# Shaping a nanobody interface against an HxlR family regulator

The target is an HxlR family transcriptional regulator from Streptomyces.

Target sequence: MLLAHGQAAVHRQDLETLDLVGDKWSMLVIGALAVGDARCSDLDTTIPAISRRMLTLTLKRLQRSGLVDRTAYAEVPPRVEYSLTGLGASLLSAIEPLAAWSAEQRTEIRRHQDAYDMSATRST

Starting nanobody, numbered sequentially along the chain: QVQLVETGGGLVQAGGSLRLSCAASGRTVSAYDMAWFRQAPGTEREFVALIMYFGGTLYADSVKGRFVISRDNDKNMAYLQMNSLKSEDTAIYYCGAGRPILFLSDDPLSYIDYWGQGTQVTVSS

Predicted starting complex, target first:
Amino acid sequence: MLLAHGQAAVHRQDLETLDLVGDKWSMLVIGALAVGDARCSDLDTTIPAISRRMLTLTLKRLQRSGLVDRTAYAEVPPRVEYSLTGLGASLLSAIEPLAAWSAEQRTEIRRHQDAYDMSATRST
Amino acid sequence: QVQLVETGGGLVQAGGSLRLSCAASGRTVSAYDMAWFRQAPGTEREFVALIMYFGGTLYADSVKGRFVISRDNDKNMAYLQMNSLKSEDTAIYYCGAGRPILFLSDDPLSYIDYWGQGTQVTVSS
Repeated sequence: MLLAHGQAAVHRQDLETLDLVGDKWSMLVIGALAVGDARCSDLDTTIPAISRRMLTLTLKRLQRSGLVDRTAYAEVPPRVEYSLTGLGASLLSAIEPLAAWSAEQRTEIRRHQDAYDMSATRST
Repeated sequence: QVQLVETGGGLVQAGGSLRLSCAASGRTVSAYDMAWFRQAPGTEREFVALIMYFGGTLYADSVKGRFVISRDNDKNMAYLQMNSLKSEDTAIYYCGAGRPILFLSDDPLSYIDYWGQGTQVTVSS
């Protein structure tokens, strides 16, 4: 959604970045690459429940945004590795404190949600 | 490959203190979040404390205000200072090295790449 008078161009890019943060698979891949470079097969093994198709799509998305690098080595068979970029590492540094805050406040947030849901159920 | 070794467990009276150490070898763990879990007989392994690779901390509600986690990346070490110990703190304590953001997962234990062998802590009344 764009606002009139050019303010919206900056907001569109910011929304795309926030969408990445909200994507479970993107964040799990970033976390895995933070501790070492990896092949796609390594990531498939170490991230439970991710499908190969979803992993491939996730790596392409991260590469497109400059968060992950793909390096192809001329071997037989060819070896491809993925690595976290400086931009990817900086995104991780921005997100982990927020995720920690969420974990710390989880019980209080749940209590408020339950209270709201009980009130809403009573009203219907 | 990383090996984690816990030390500092033992027998202590209620109200006492212990300091657990977790020594990492093989390579540096500075990029890992470091965590302590514990397991009492007949129970599942439960989260105790986490220190993130850049210093933020999380604690289980049952230990908040009593336990302090810390790390020393120069020595490749993590520590758990346990104060005001209670009998319900009796357990085997495990050190783990986990990928950053492991707590965003529904199953954070799956993102602990390395575990120590554990050290027994026994709190007598």

Every structure and binding outcome here comes from computation, not from experiment.

## CDR2 and its neighboring loops

Trial 1 makes the binder swaps M52N, Y53M and Y59N and scores far below the starting design, the initial baseline. In that design's CDR2, Met52 rests on target Glu96 and Ala100, Tyr53 meets target Leu92 and Glu96, and Tyr59 has no stable contact. Small, polar asparagine may give up methionine's packing, but the variant has no reliable pose to confirm this.

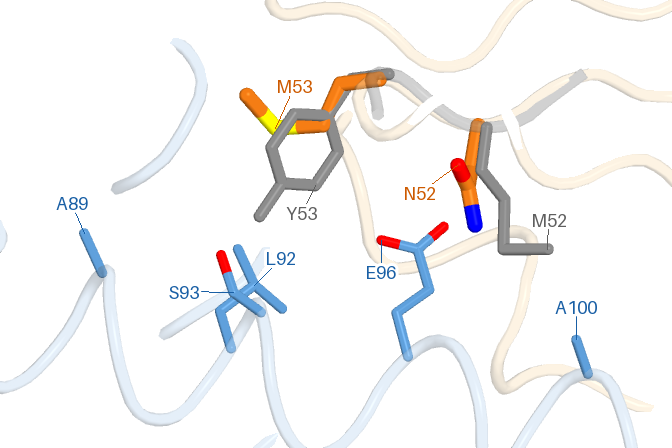
Y53M and M52N are overlaid on the baseline pose near target Leu92, Glu96 and Ala100, with old side chains gray, new ones orange and target residues blue. Here and below, any dashes link polar atoms that lie close in one sampled model; the discussion ignores those that don't recur across predictions.

Trial 2, with Y32L, F54Y and R99G, underperforms badly in silico. In the baseline, CDR1 Tyr32 covers target Val35, and Phe54 lies on target Glu96 and Pro97. CDR3 Arg99 packs against target Gly31, Ala32 and Thr46, and hydrogen bonds to the Thr46 backbone. Glycine has no side chain to do this, a plausible cost, though the new pose is uncertain.

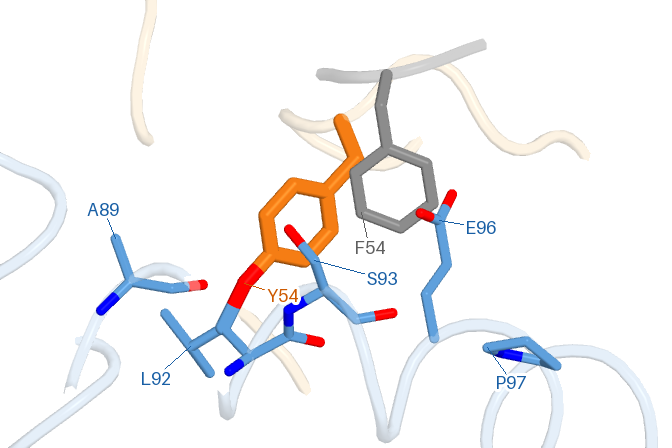
F54Y is shown beside target Leu92, Glu96 and Pro97.

## CDR3 and the surrounding contacts

Trial 3 pairs Y32I with Y111H, and predicted affinity falls. CDR3 Tyr111 normally sits on target Leu28 and Pro48, a nonpolar patch that may suit histidine less well. The ring over target Val35 also disappears, and the new contacts are unresolved.

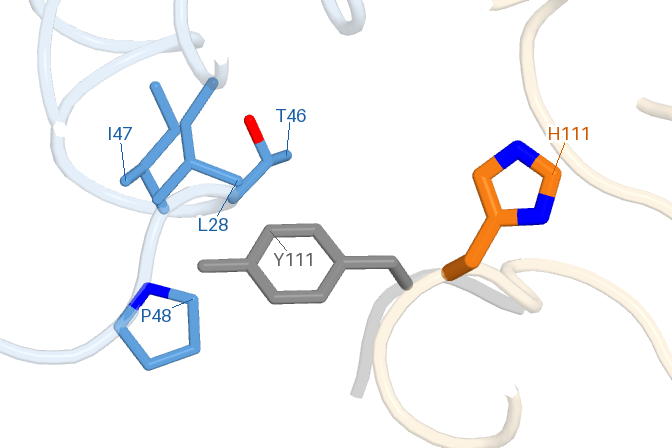
Y111H is overlaid on the baseline pose near target Leu28, Ile47 and Pro48.

In trial 4, Y111L and D113Q are expected to reduce affinity. Binder Asp113 only grazes target Val35, so losing the ring at 111 is the likelier cause. Leucine is nonpolar but differently shaped, and no dependable pose shows how it fits.

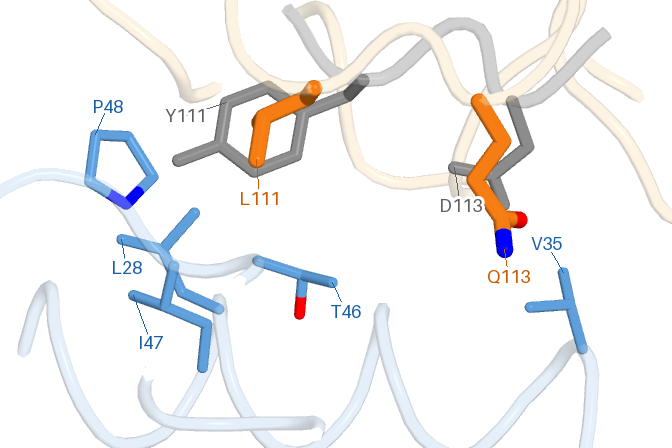
Y111L and D113Q appear with target Leu28, Val35 and Pro48.

Trial 5 combines R99M and F103M and scores far below the baseline. Methionine cannot reproduce the hydrogen bond from Arg99 to target Thr46. Binder Phe103 only brushes target Ala99, Ala103 and Arg106, so it seems to have less to lose, but the variant's placement is doubtful.

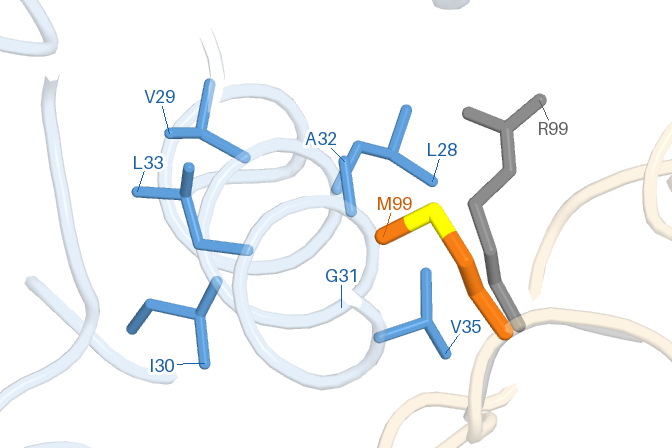
R99M is overlaid on the baseline pose near target Gly31 and Ala32.

With F103Y and Y111W in trial 6, predicted affinity falls sharply. Both CDR3 residues stay aromatic but grow. Tryptophan might crowd target Leu28 and Pro48, although without a trustworthy pose the contacts cannot explain the result.

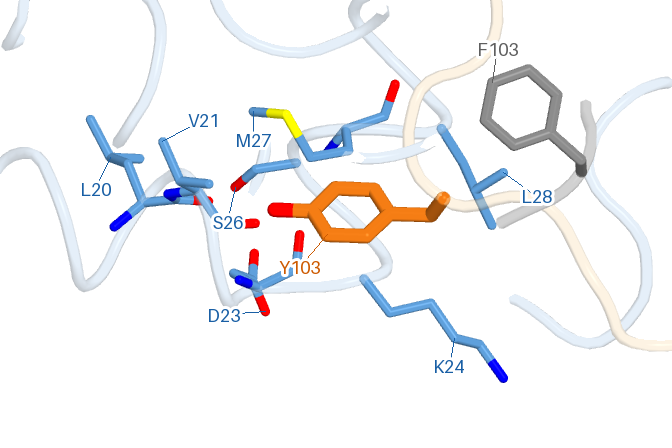
F103Y is overlaid on the baseline pose near target Val21, Lys24 and Met27.

Trial 7 introduces Y53I, R99N and Y111T and underperforms in silico. All three swaps shorten contacting side chains, which may leave target Leu92, Thr46 and Pro48 less well covered. The modelled pose is too uncertain to check.

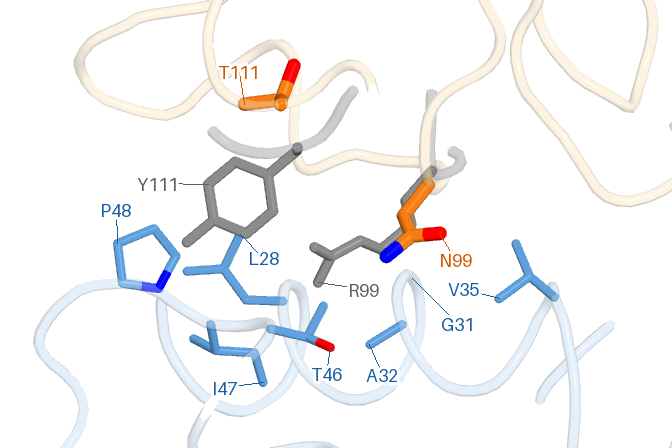
R99N and Y111T are shown with target Leu28, Thr46 and Pro48.

Y32V and S110F, in trial 8, are expected to reduce affinity greatly. Valine offers target Val35 less surface than tyrosine, while phenylalanine adds bulk where binder Ser110 just skims target Pro48. Either could matter, and the new contacts are unknown.

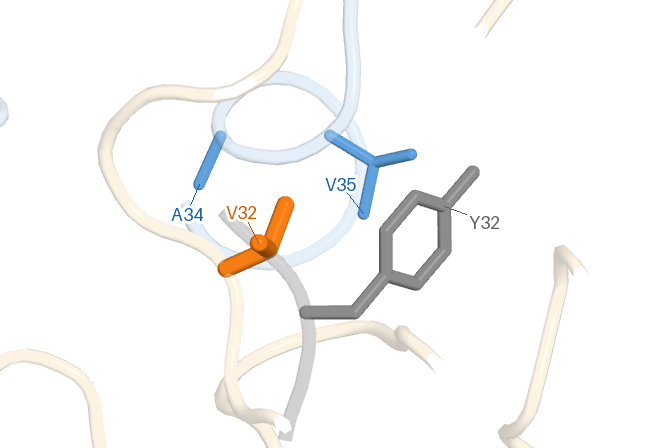
Y32V appears beside target Ala34 and Val35.

Trial 9, carrying Y32L and I101T, scores far below the baseline. Binder Ile101 nestles among target Met27, Leu92 and Glu96, where threonine's hydroxyl probably suits the nonpolar neighbors poorly. The Tyr32 ring is lost too, and no reliable pose emerges.

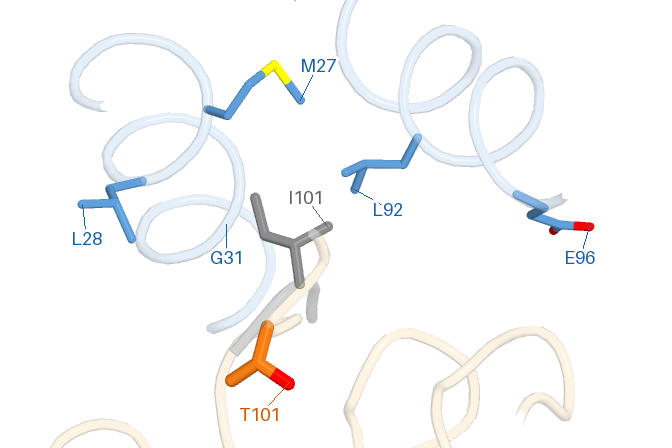
I101T is shown among target Met27, Leu92 and Glu96.

Predicted affinity falls in trial 10, which makes L58I, L104V and Y111F. In the baseline, Leu58 touches target Glu104, and Leu104 reaches target Met27 and Ala99. These conservative swaps alter branching, shorten reach and remove a hydroxyl, but the unsettled pose does not reveal which matters.

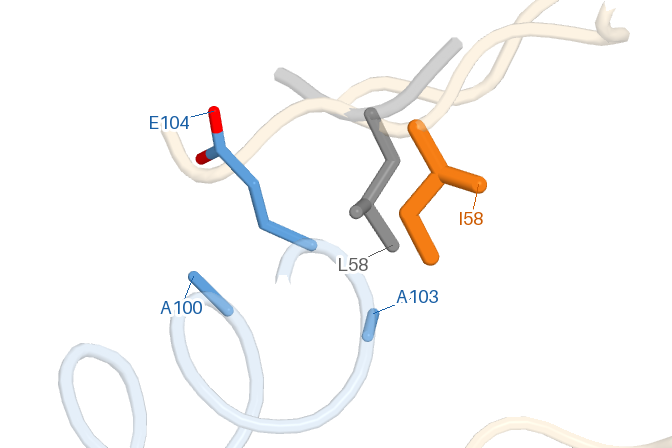
L58I appears with target Ala100, Ala103 and Glu104.

## The surface around target Met27 and Glu96

Trial 11 changes CDR1 with R27L and D33R and underperforms heavily in silico. Binder Arg27 has only a glancing contact with target Val35. Binder Asp33 lies near the like-charged target Glu96, so reversing its charge could in principle help. The baseline contacts do not explain the loss, and the variant cannot be placed with confidence.

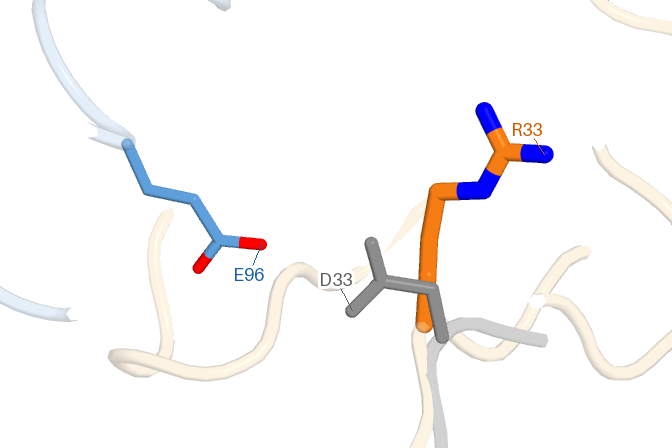
D33R is shown with target Glu96.

Trial 12 brings Y53F, I101W and F103N, and predicted affinity drops steeply. Tryptophan may be too large for the space between target Met27 and Leu92. However, the pose is unreliable, and the binder also loses a hydroxyl at 53 and a ring at 103.

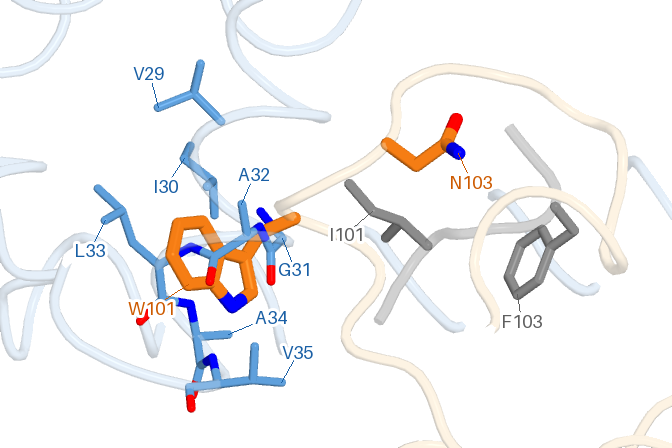
I101W and F103N are overlaid on the baseline pose near target Gly31, Ala34 and Val35.

Trial 13 makes I101F and L104Y and outperforms the starting design in silico, becoming the new baseline. Phe101 keeps isoleucine's partners and adds target Ile95. Tyr104 retains target Met27, exchanges Ala99 for Leu28, and hydrogen bonds to the backbone of target Val21. Binder Pro100 also gains target Gly31. Fuller nonpolar packing and a polar anchor probably help, though neither swap is tested alone.

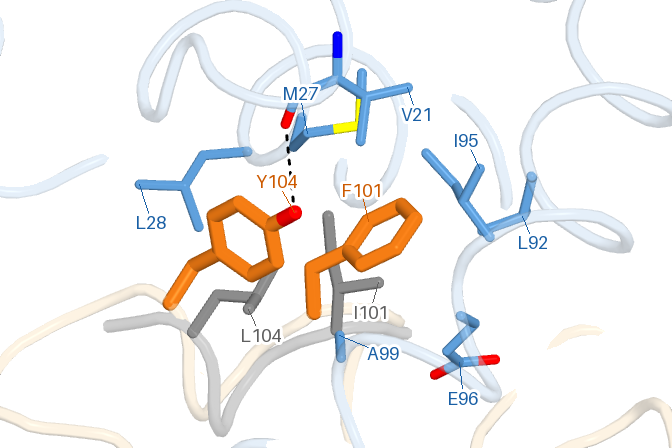
I101F and L104Y are shown with target Val21, Met27, Leu28 and Ile95.

## CDR2 and CDR3 along the Glu96 helix

Trial 14, with Y53R and F54Y, scores far above the baseline, and both swaps are kept. Arg53 packs against target Leu92, as Tyr53 does before the swap. Tyr54 lies on target Glu96, whereas Phe54 has no stable contact in the trial 13 design. A positive charge near Glu96 may also help. F54Y appears in trial 2 as well, a reminder that a combination's result is no verdict on each member.

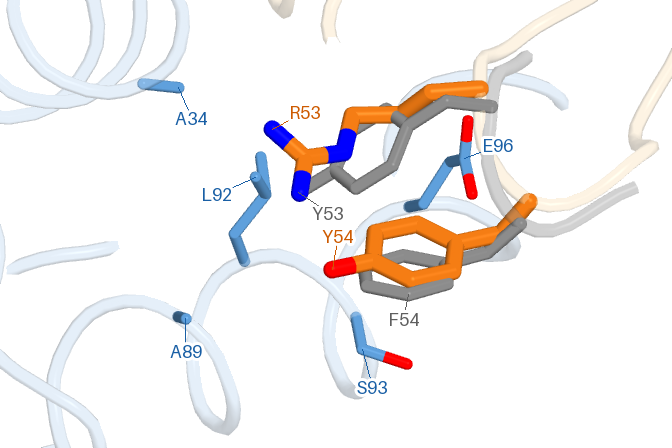
Y53R and F54Y appear with target Ala34, Leu92 and Glu96.

In trial 15, G55R, L58V and F101M are expected to enhance affinity, and all three join the baseline. Unlike Gly55, Arg55 engages target Glu96, through a backbone hydrogen bond, and binder Gly56 now does likewise. Arg53 gains a hydrogen bond to the target Ala34 backbone, and Met52 reaches target Ala99. Val58 keeps target Ala100 and Ala103 but releases Glu104, while flexible Met101 keeps its nonpolar partners but releases Glu96. The gain may reflect better seating of CDR2 as a whole.

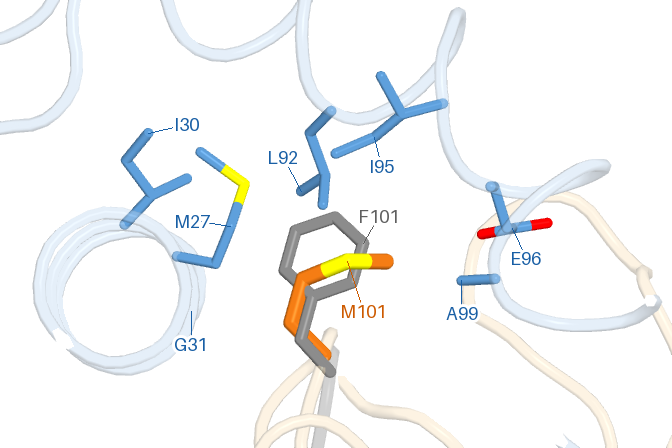
F101M is shown among target Met27, Leu92, Ile95 and Ala99.

Trial 16 tries Y54V and S110G and scores below the baseline. Tyr54 spans target Leu92, Ser93 and Glu96, with a backbone hydrogen bond to Glu96; valine keeps only the Glu96 packing. Gly110 loses serine's faint contact with target Pro48. Binder Arg53 gains a hydrogen bond to Ser93 and a salt bridge with Glu96 but loses its bond to Ala34, and the backbones of Arg53 and Gly56 release Glu96. The new interactions apparently do not compensate.

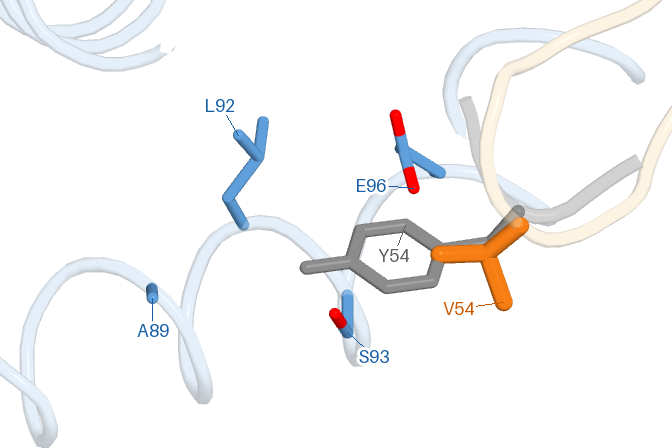
Y54V appears beside target Leu92, Ser93 and Glu96.

With Y32H, R55K and F103L, trial 17 underperforms in silico. His32 and Lys55 preserve their predecessors' contacts, while Leu103 meets target Ala99 instead of Ala103. Binder Met101 shifts from target Ala99 to Glu96, and Pro100 gains target Val35. Binder Gly56 loses its bond to Glu96, and framework Lys64 its packing on target Glu104. These scattered losses may explain the decline, without singling out a swap.

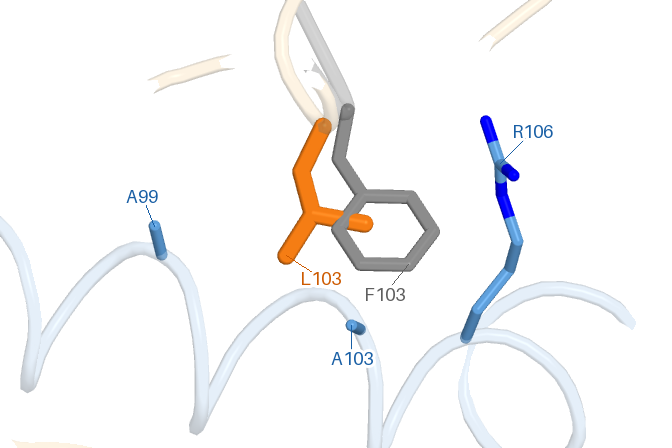
F103L is shown with target Ala99, Ala103 and Arg106.

Trial 18 makes Y54R and S110V, and predicted affinity falls sharply. Binder Arg54 and Arg53 both form salt bridges with target Glu96, and Arg54 hydrogen bonds to target Ser93. Yet position 54 leaves target Leu92, Arg53 leaves target Ala34, and the backbones of binder residues 53 to 55 release Glu96. Val110 makes no lasting contact. As in trial 16, charge pairing seems a poor trade for packing and backbone bonds.

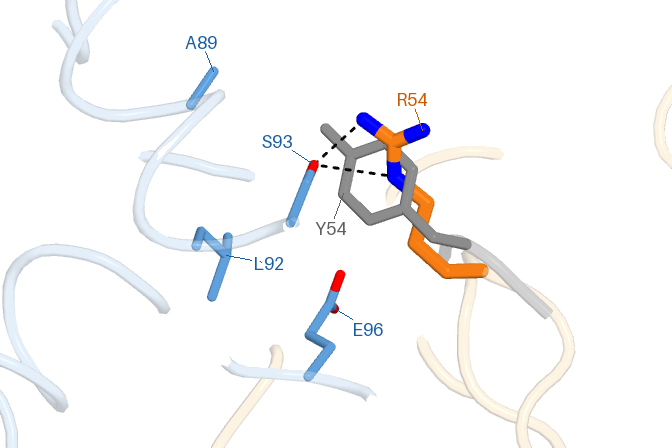
Y54R appears beside target Leu92, Ser93 and Glu96.

## The whole interface

The best design comes from trial 15 and scores far above the start, with a confidently predicted interface. It carries Y53R, F54Y, G55R, L58V, I101M and L104Y.

Final sequence: QVQLVETGGGLVQAGGSLRLSCAASGRTVSAYDMAWFRQAPGTEREFVALIMRYRGTVYADSVKGRFVISRDNDKNMAYLQMNSLKSEDTAIYYCGAGRPMLFYSDDPLSYIDYWGQGTQVTVSS

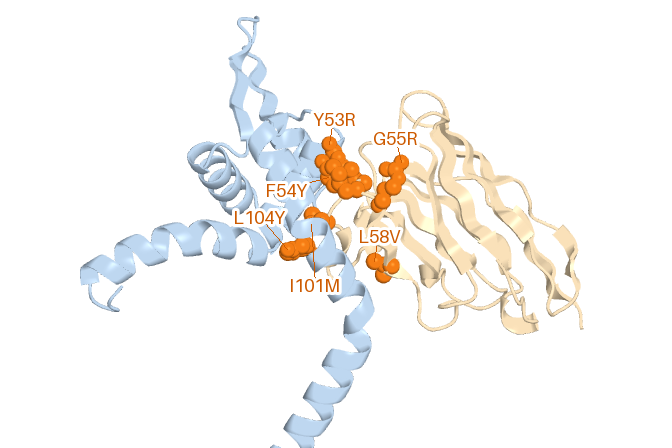
The final complex shows the target in pale blue and the binder in pale orange, with side chains that differ from the start as orange spheres.

The predictions favor a CDR3 that covers the target's nonpolar surface around Met27, Leu28, Leu92 and Ile95. Methionine or phenylalanine suits binder position 101, and tyrosine at 104 combines packing with a hydrogen bond to target Val21. In CDR2, they favor arginines at 53 and 55 around a tyrosine at 54, with the loop's backbone bonded to target Glu96. Nonpolar residues at binder positions 52 and 58 cover the nearby target alanines.

Binder Tyr32, Arg99 and Tyr111 appear worth keeping, since every variant replacing them scores lower, although always alongside other swaps. With the same caution, the predictions disfavor threonine or tryptophan at 101, charge reversal at 33, and salt bridges to target Glu96 gained at the expense of CDR2's backbone hydrogen bonds.